# Substitutions in a minibinder against a Brevundimonas YadA-like protein

Target, a YadA-like family protein from Brevundimonas: MPGDVEVYQQFRVYDVAQAAVDTVRQDLRAFRDLQDRNLSQGLALAGALEIQGPAEGRSNRFGMSSATYDGTLAVGLSYSRRSNNLDLGAGMSFTEDKVMGKVSAGWSW

Starting design, an 88-residue minibinder: MSEEKFKKIKEIFENELGKQFDKVAKKFKKQFGDKKNVLVQIPIYVDDDGKPYLKLQQSTDEELKEDLLKELLKAAEIVLKKIDIVRQ

This is the structural model for those sequences.
């Protein structure tokens, strides 16, 4: 009598533990999928965020670029200006869901 | 992205950033004009709630003077102000 009740309670404990493990597995998969999407967009955005300096003999450049990573496409727009040894630039990149920007100033010889 | 949005962004970049770049150039040359190979960048990130945050990255240990940093941040604000056009 007591042994039968104790065995039944042990099976119920295992069933509850298995359900908890399955829930944790589902949560881990969801978290990983979210991280993969964030990584893909971040890398595509960074790749498309290109600021090219003006061509030789020119003072200004407006440009467009694109990058893809793991199925995510990003498009970038940029503007740069050269004043002697100083290159200045600003740009933005975007996917369907996210946007990134940058300002840059570089002095070189 | 529509052709109208692209053309509008191009015009804003050329007009508003050009004027702000002249101000940045003046301050940048004042602080770093006698130095070698100085790069300053301000990446701009926008989170899922639309809240922006900026980071300052520079190739030199010399702190930016306040007037230069101010002009660089104004350039970053122009980029932020126009990001909404692209997202629409």
């Amino acid at each position: 009598m007591p042994g039968d009740v104790e065995v039944y309670q042990q099976f119920r404990v295992y069933d509850v533990a298995q359900a908890a493990v399955d829930t944790v597995r589902q949560d881990l998969r969801a978290f990983r999928d979210l991280q993969d999407r964030n990584l893909s967009q971040g890398l595509a955005l960074a790749g498309a965020l290109e600021i090219q300096g003006p061509a030789e003999g020119r003072s200004n450049r407006f440009g467009m670029s694109s990058a893809t990573y793991d199925g995510t496409l990003a498009v970038g727009l940029s503007y740069s200006r050269r004043s002697n040894n100083l290159d200045l630039g600003a740009g933005m990149s975007f996917t369907e869901d996210k946007v990134m920007g940058k300002v840059s100033a570089g002095w070189s010889w | 992205m529509s052709e109208e949005k692209f053309k509008k962004i191009k015009e804003i970049f050329e007009n508003e950033l050009g004027k702000q770049f002249d101000k940045v150039a003046k301050k940048f040359k004042k602080q770093f004009g006698d130095k070698k190979n100085v790069l300053v960048q301000i990446p701009i990130y926008v989170d899922d709630d639309g809240k922006p945050y900026l980071k300052l990255q520079q190739s030199t240990d010399e702190e930016l003077k306040e007037d230069l940093l101010k002009e660089l941040l104004k350039a970053a604000e122009i980029v932020l102000k126009k990001i909404d056009i692209v997202r629409q």

The site lay mainly on the target's β-strands. Binder strand 1 paired with one of them, forming backbone hydrogen bonds from Val38, Val40, Ile42 and Ile44 to target Trp107, Ala105, Val103 and Gly101, respectively. Binder helix 1 crossed a largely hydrophobic surface that included target Phe62, Leu77, Tyr79, Leu88 and Ala90, while helix 2 covered target Met92, Phe94 and Val99.

All structures and binding effects described here were computed, and none was measured. Each round modified the incumbent, meaning the best design up to that point.

## Round 1: K29I, P43L, K82A

K29I, P43L and K82A were together flagged for a large predicted gain in affinity. In helix 1, Ile29 gave up the lysine's hydrogen bond to target Ser83 but stayed against target Leu86 and Trp107. In strand 1, Leu43 rested on target Lys102, which the proline had only grazed; leucine also generally suits a strand better. Position 82, in helix 2, remained at the fringe of target Met92. No substitution could be credited alone, and all three were carried forward.

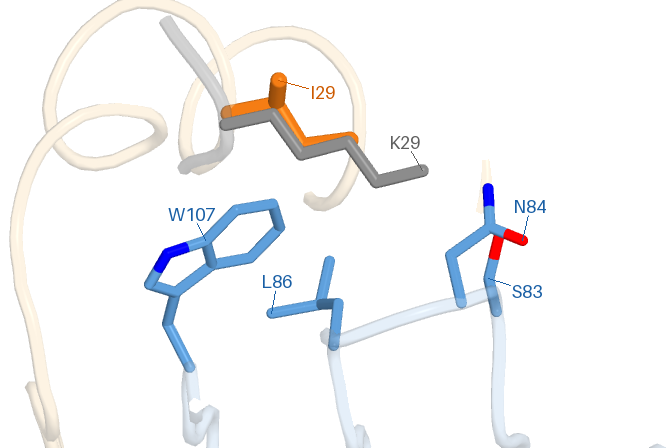
K29I beside target Ser83, Asn84, Leu86 and Trp107, with the old side chain gray, the new one orange and target residues blue. These views use one predicted model apiece and draw its polar contacts as dashes; only those that persist from model to model count as bonds in the text.

## Round 2: A82Y, I83T

The pair A82Y and I83T was likely a major setback. Tyr82, despite its size, engaged target Met92 no more than alanine had. Thr83 still met target Met92 and Val99, but placed a hydroxyl among nonpolar side chains, a plausible cost. Binder Ile9 also lost target Met92. The incumbent stood.

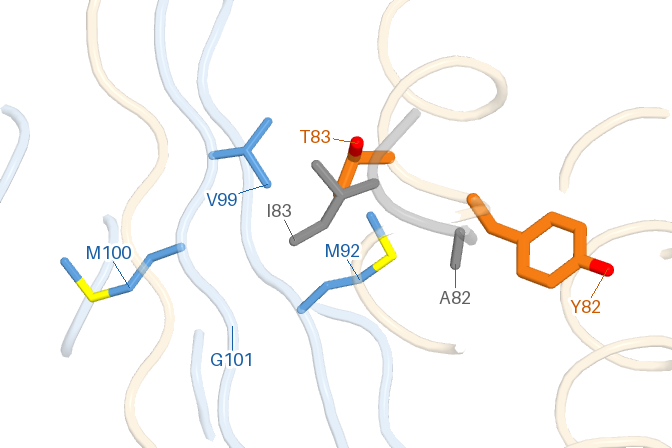
A82Y and I83T with target Met92, Val99, Met100 and Gly101.

## Round 3: L17M, I83M

With L17M and I83M introduced, predicted affinity rose. Met17, in helix 1, kept the leucine's contacts with target Tyr79 and Ala90. Met83 retained target Met92 and Val99 and extended to target Met100 and Gly101, while binder Val79 also settled against that glycine. A longer, unbranched side chain may better cover the surface that glycine leaves open, although the two substitutions were not separated. Both entered the incumbent.

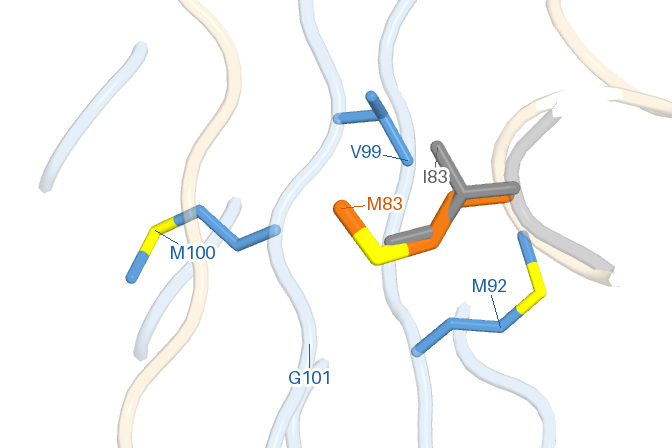
I83M with target Met92, Val99, Met100 and Gly101.

## Round 4: G33Y, V40S, V86A

For G33Y, V40S and V86A, computed affinity was flat. Loop residue Tyr33 gained a backbone hydrogen bond to target Trp107, and Ser40 preserved the main-chain pairing with target Ala105. In helix 2, Ala86 largely withdrew from target Met92 and Phe94. These changes may have been minor or may have cancelled, and none was kept.

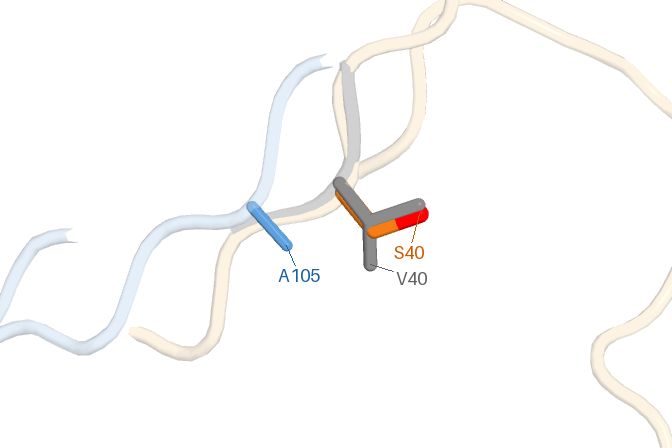
V40S opposite target Ala105.

## Round 5: G18A, K35R, V86I

The affinity prediction for G18A, K35R and V86I showed no real departure from the incumbent. Ala18, in helix 1, added contact with target Tyr79 and kept its backbone hydrogen bond to target Arg81. Loop residue Arg35 likewise kept the backbone bond to target Trp107, and Ile86 covered target Met92 and Phe94 as valine had. These conservative changes were not adopted.

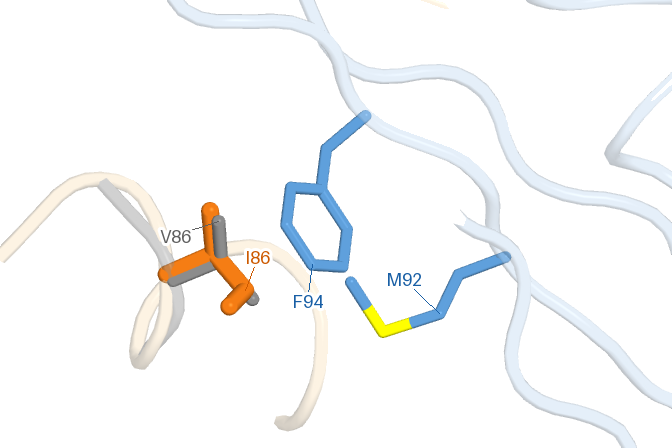
V86I with target Met92 and Phe94.

## Round 6: K36P, N37S

The K36P and N37S variant's modelled grip was about as tight as before. In the loop preceding strand 1, Pro36 exchanged packing against target Trp109 for a main-chain hydrogen bond to it. Ser37 lost the asparagine's backbone pairing with target Trp107 and its contact with target Trp109. The loop seemed to tolerate this rearrangement, and the incumbent remained.

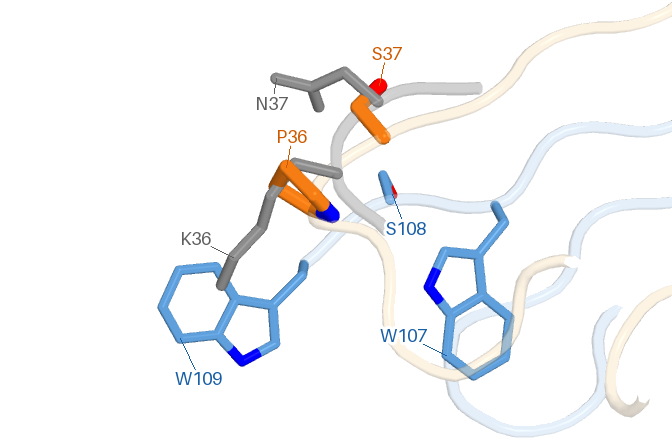
K36P and N37S with target Trp107, Ser108 and Trp109.

## Round 7: F6Y, F13P, E14M

F6Y, F13P and E14M were flagged for a large predicted loss of affinity. In helix 1, Phe6 had covered target Phe62, Met64 and Leu77, and Phe13 had spanned a patch from target Phe62 to Met92. Neither replacement held a stable contact. Met14 gained packing against target Phe62 and Tyr79, evidently too little to compensate. Lost aromatic packing and proline's tendency to disrupt helices were both plausible causes. The variant was discarded.

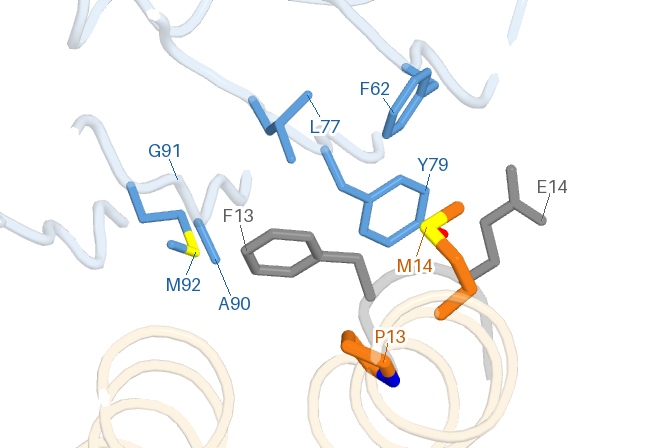
F13P and E14M with target Phe62, Leu77, Tyr79 and Ala90 through Met92.

## Round 8: M1L, Q41E

The combination of M1L and Q41E was likely a wash. At the N-terminus, Leu1 supplied another hydrophobic side chain against target Phe94. In strand 1, Glu41 lay against target Ser104 like the similarly shaped glutamine, with no evident benefit from its charge. Neither was retained.

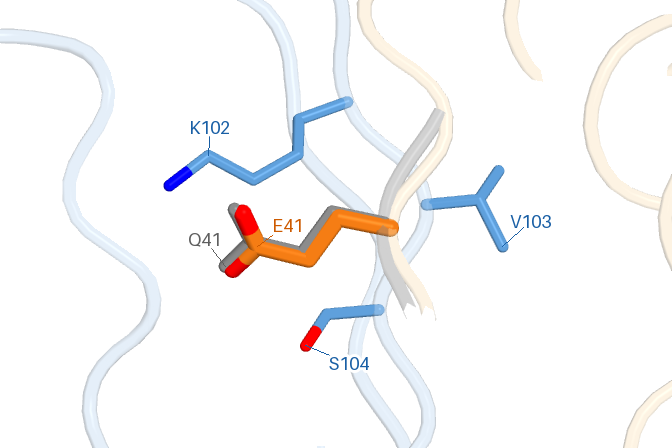
Q41E with target Lys102, Val103 and Ser104.

## Round 9: F21N, A25I, I44Y

With F21N, A25I and I44Y introduced, predicted affinity fell sharply. In helix 1, Phe21 had lain across target Tyr79, Arg81, Leu88, Gly89 and Ala90. Asn21 hydrogen-bonded to target Ser83 and the backbone of target Arg81, but no longer reached target Tyr79, Gly89 or Ala90. Nearby, Ile25 gained contact with target Ser83, Asn84 and Leu86, while Tyr44 kept its backbone bond to target Gly101 but lost the packing there. The new contacts apparently could not replace the old hydrophobic fit, and the incumbent stood.

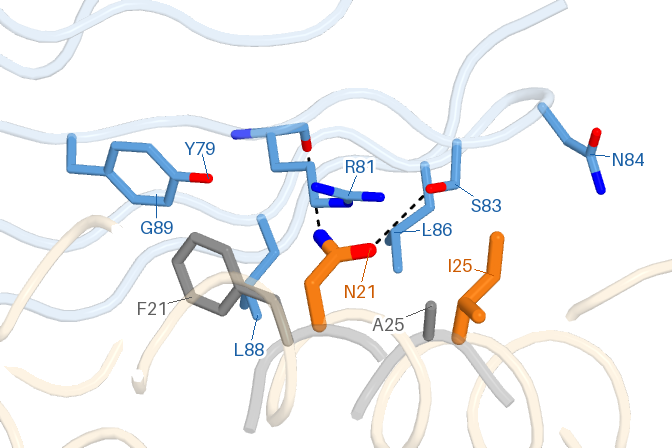
F21N and A25I with target residues including Tyr79, Arg81, Ser83, Leu86 and Leu88.

## Round 10: F6K, E14D

For F6K and E14D, computed affinity was down. Lys6 only brushed target Met64, abandoning target Phe62 and Leu77, and binder Phe13 lost its contacts with target Ala90 through Met92. Position 14 was peripheral with either acid, so exchanging a ring for a charge on a hydrophobic patch was the likelier cause. Both substitutions were dropped.

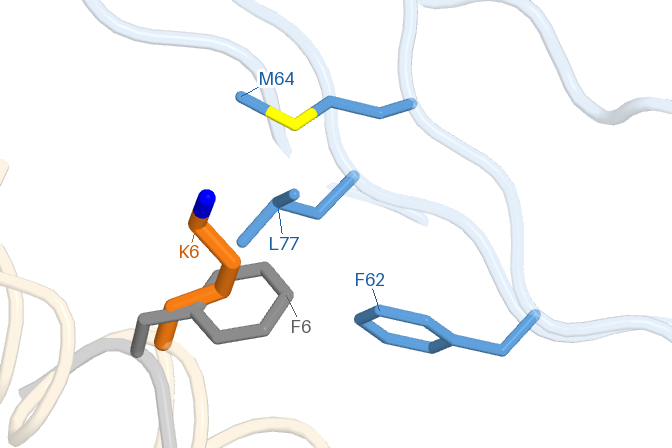
F6K with target Phe62, Met64 and Leu77.

## Round 11: F21L, A82L

The affinity prediction for F21L and A82L showed a decline from the incumbent. Leu21 kept most of the ring's partners but fell short of target Ala90. Leu82 gained packing against target Met92, while binder Phe13 lost that contact and binder Met17 lost target Tyr79. Helix 1 may therefore have been seated less well, through either substitution. Neither was kept.

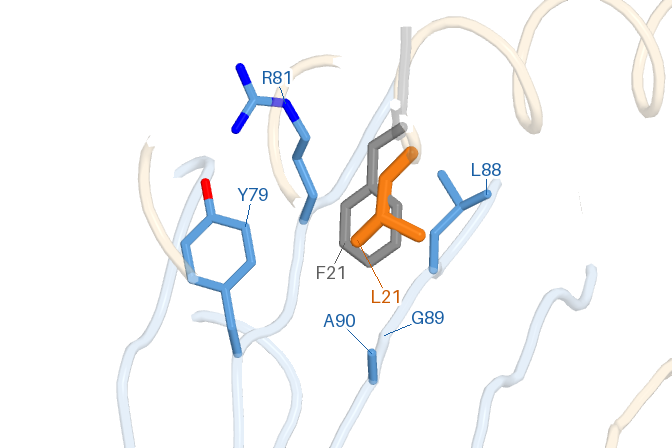
F21L with target Tyr79, Arg81, Leu88, Gly89 and Ala90.

## Round 12: M17L, I29K, M83I

The M17L, I29K and M83I variant's modelled grip was looser than before. All three restored starting residues. Leu17 had the same partners as methionine, and Lys29 recovered its hydrogen bond to target Ser83, but Ile83 no longer reached target Met100 or Gly101. This mirrored round 3 and supported the value of the methionine pair, which stayed in the incumbent along with Ile29.

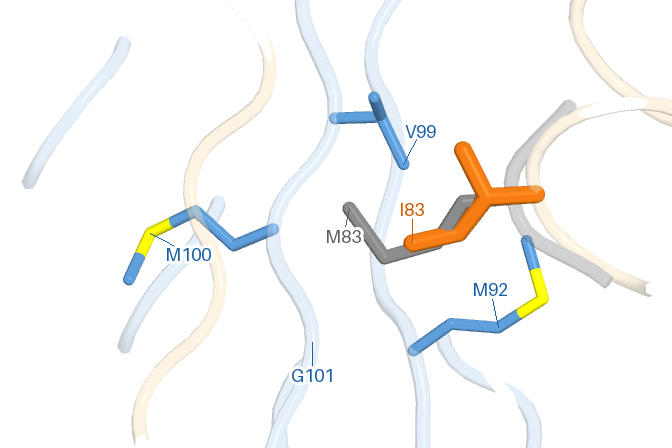
M83I with target Met92, Val99, Met100 and Gly101.

## Round 13: G18A, I29E, L43P

G18A, I29E and L43P were flagged as making little difference to predicted affinity. Ala18 again met target Tyr79, Glu29 kept target Trp107 but lost target Leu86, and Pro43 retreated from target Lys102. Ile29 and Leu43 thus seemed less essential than round 1 might have suggested, unless Ala18 offset their removal. The contacts did not settle this, and the incumbent was unchanged.

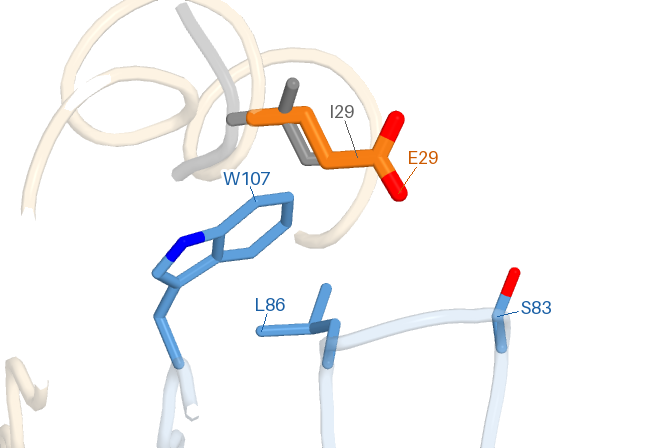
I29E with target Ser83, Leu86 and Trp107.

## Round 14: F21A, I42V

The pair F21A and I42V was likely a setback. Ala21 still touched target Arg81 and Leu88 but was too short for target Tyr79, Gly89 and Ala90. Val42 maintained the strand pairing with target Val103, making the missing ring the more probable explanation. The variant was set aside.

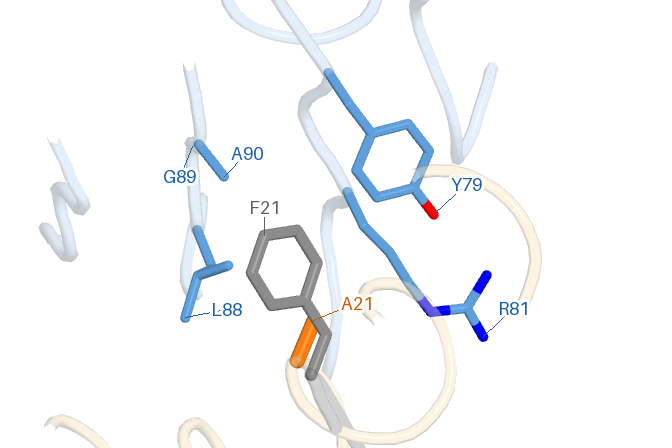
F21A with target Tyr79, Arg81, Leu88, Gly89 and Ala90.

## Round 15: K36E, I42V

With K36E and I42V introduced, predicted affinity held steady. Glu36 lay against target Trp109 despite the charge reversal, and Val42 again paired with target Val103. Neither was adopted, but the tolerance of I42V here pointed to F21A as the source of the preceding decline.

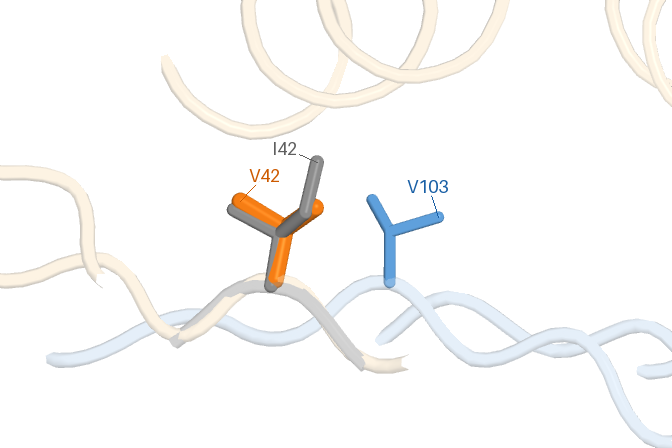
I42V opposite target Val103.

## Round 16: E14R, N37L, L43A

For E14R, N37L and L43A, computed affinity was down steeply. Arg14 found no lasting partner. Leu37 touched target Ser108 but forfeited the backbone bond to target Trp107 and the contact with target Trp109, and Ala43 lost target Lys102. Similar losses had been tolerated separately in rounds 6 and 13, so the contacts did not fully explain the size of the drop. The incumbent was retained.

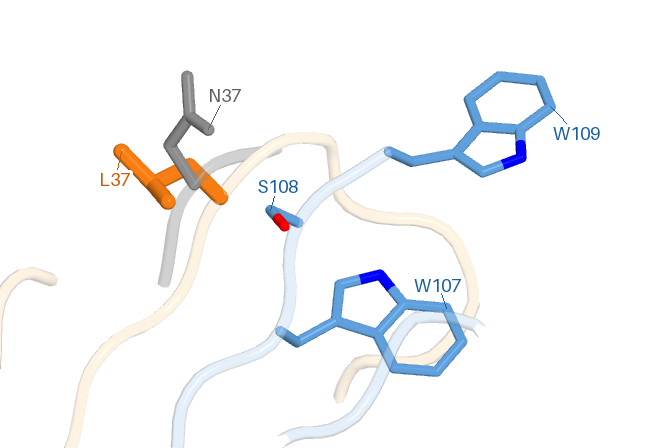
N37L with target Trp107, Ser108 and Trp109.

## Round 17: M17R, F21I, V38I

The affinity prediction for M17R, F21I and V38I showed a large decline from the incumbent. Arg17 kept target Tyr79 but lost target Ala90, and Ile21 lost target Gly89 and Ala90. Binder Phe13 also relinquished target Phe62, Ala90 and Gly91, whereas Ile38 preserved the backbone bond to target Trp107. A charge and a β-branched side chain probably fitted poorly over this flat, nonpolar patch. The variant was rejected.

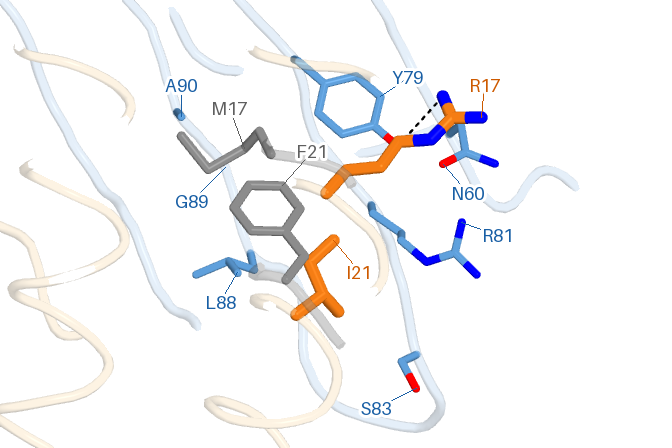
M17R and F21I with target residues including Tyr79, Arg81, Leu88, Gly89 and Ala90.

## The design with L17M, K29I, P43L, K82A and I83M

The best design overall was the round 3 variant, which also carried the round 1 substitutions. It was predicted to bind far better than the starting design, and its interface was modelled with confidence.

Its sequence: MSEEKFKKIKEIFENEMGKQFDKVAKKFIKQFGDKKNVLVQILIYVDDDGKPYLKLQQSTDEELKEDLLKELLKAAEIVLKAMDIVRQ

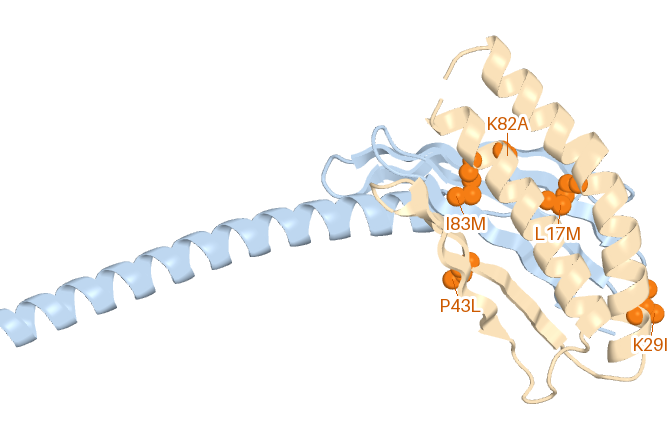
The final complex, with the target pale blue, the binder pale orange and side chains that differ from the start as orange spheres.

## What the predictions favored

The predictions favored broad hydrophobic coverage of the target's strands by helix 1: Phe6 over target Phe62, Met64 and Leu77, and Phe13, Met17 and Phe21 around target Tyr79 and Ala90. Large side chains appeared to suit this surface because its glycines and alanine leave room for them. In helix 2, the preferred design had a long, flexible Met83 reaching target Gly101, although its benefit was seen only together with Met17.

Strand 1 engaged target Gly101 through Trp107 chiefly by its backbone, and tolerated several side-chain changes, as did loop positions 35 and 36. Binder Asp22 and Asp48 formed salt bridges with target Arg81 and Lys98, but their contribution was untested.

The changes to avoid were those that thinned the hydrophobic face or made it polar. Every variant that replaced binder Phe6, Phe13 or Phe21 was predicted to bind less well, as were those with Arg17 or Thr83, although each carried other substitutions. The combination of Arg14, Leu37 and Ala43 was also disfavored. At binder position 21, neither aliphatic residues nor new hydrogen bonds produced a design that matched the predicted affinity obtained with phenylalanine.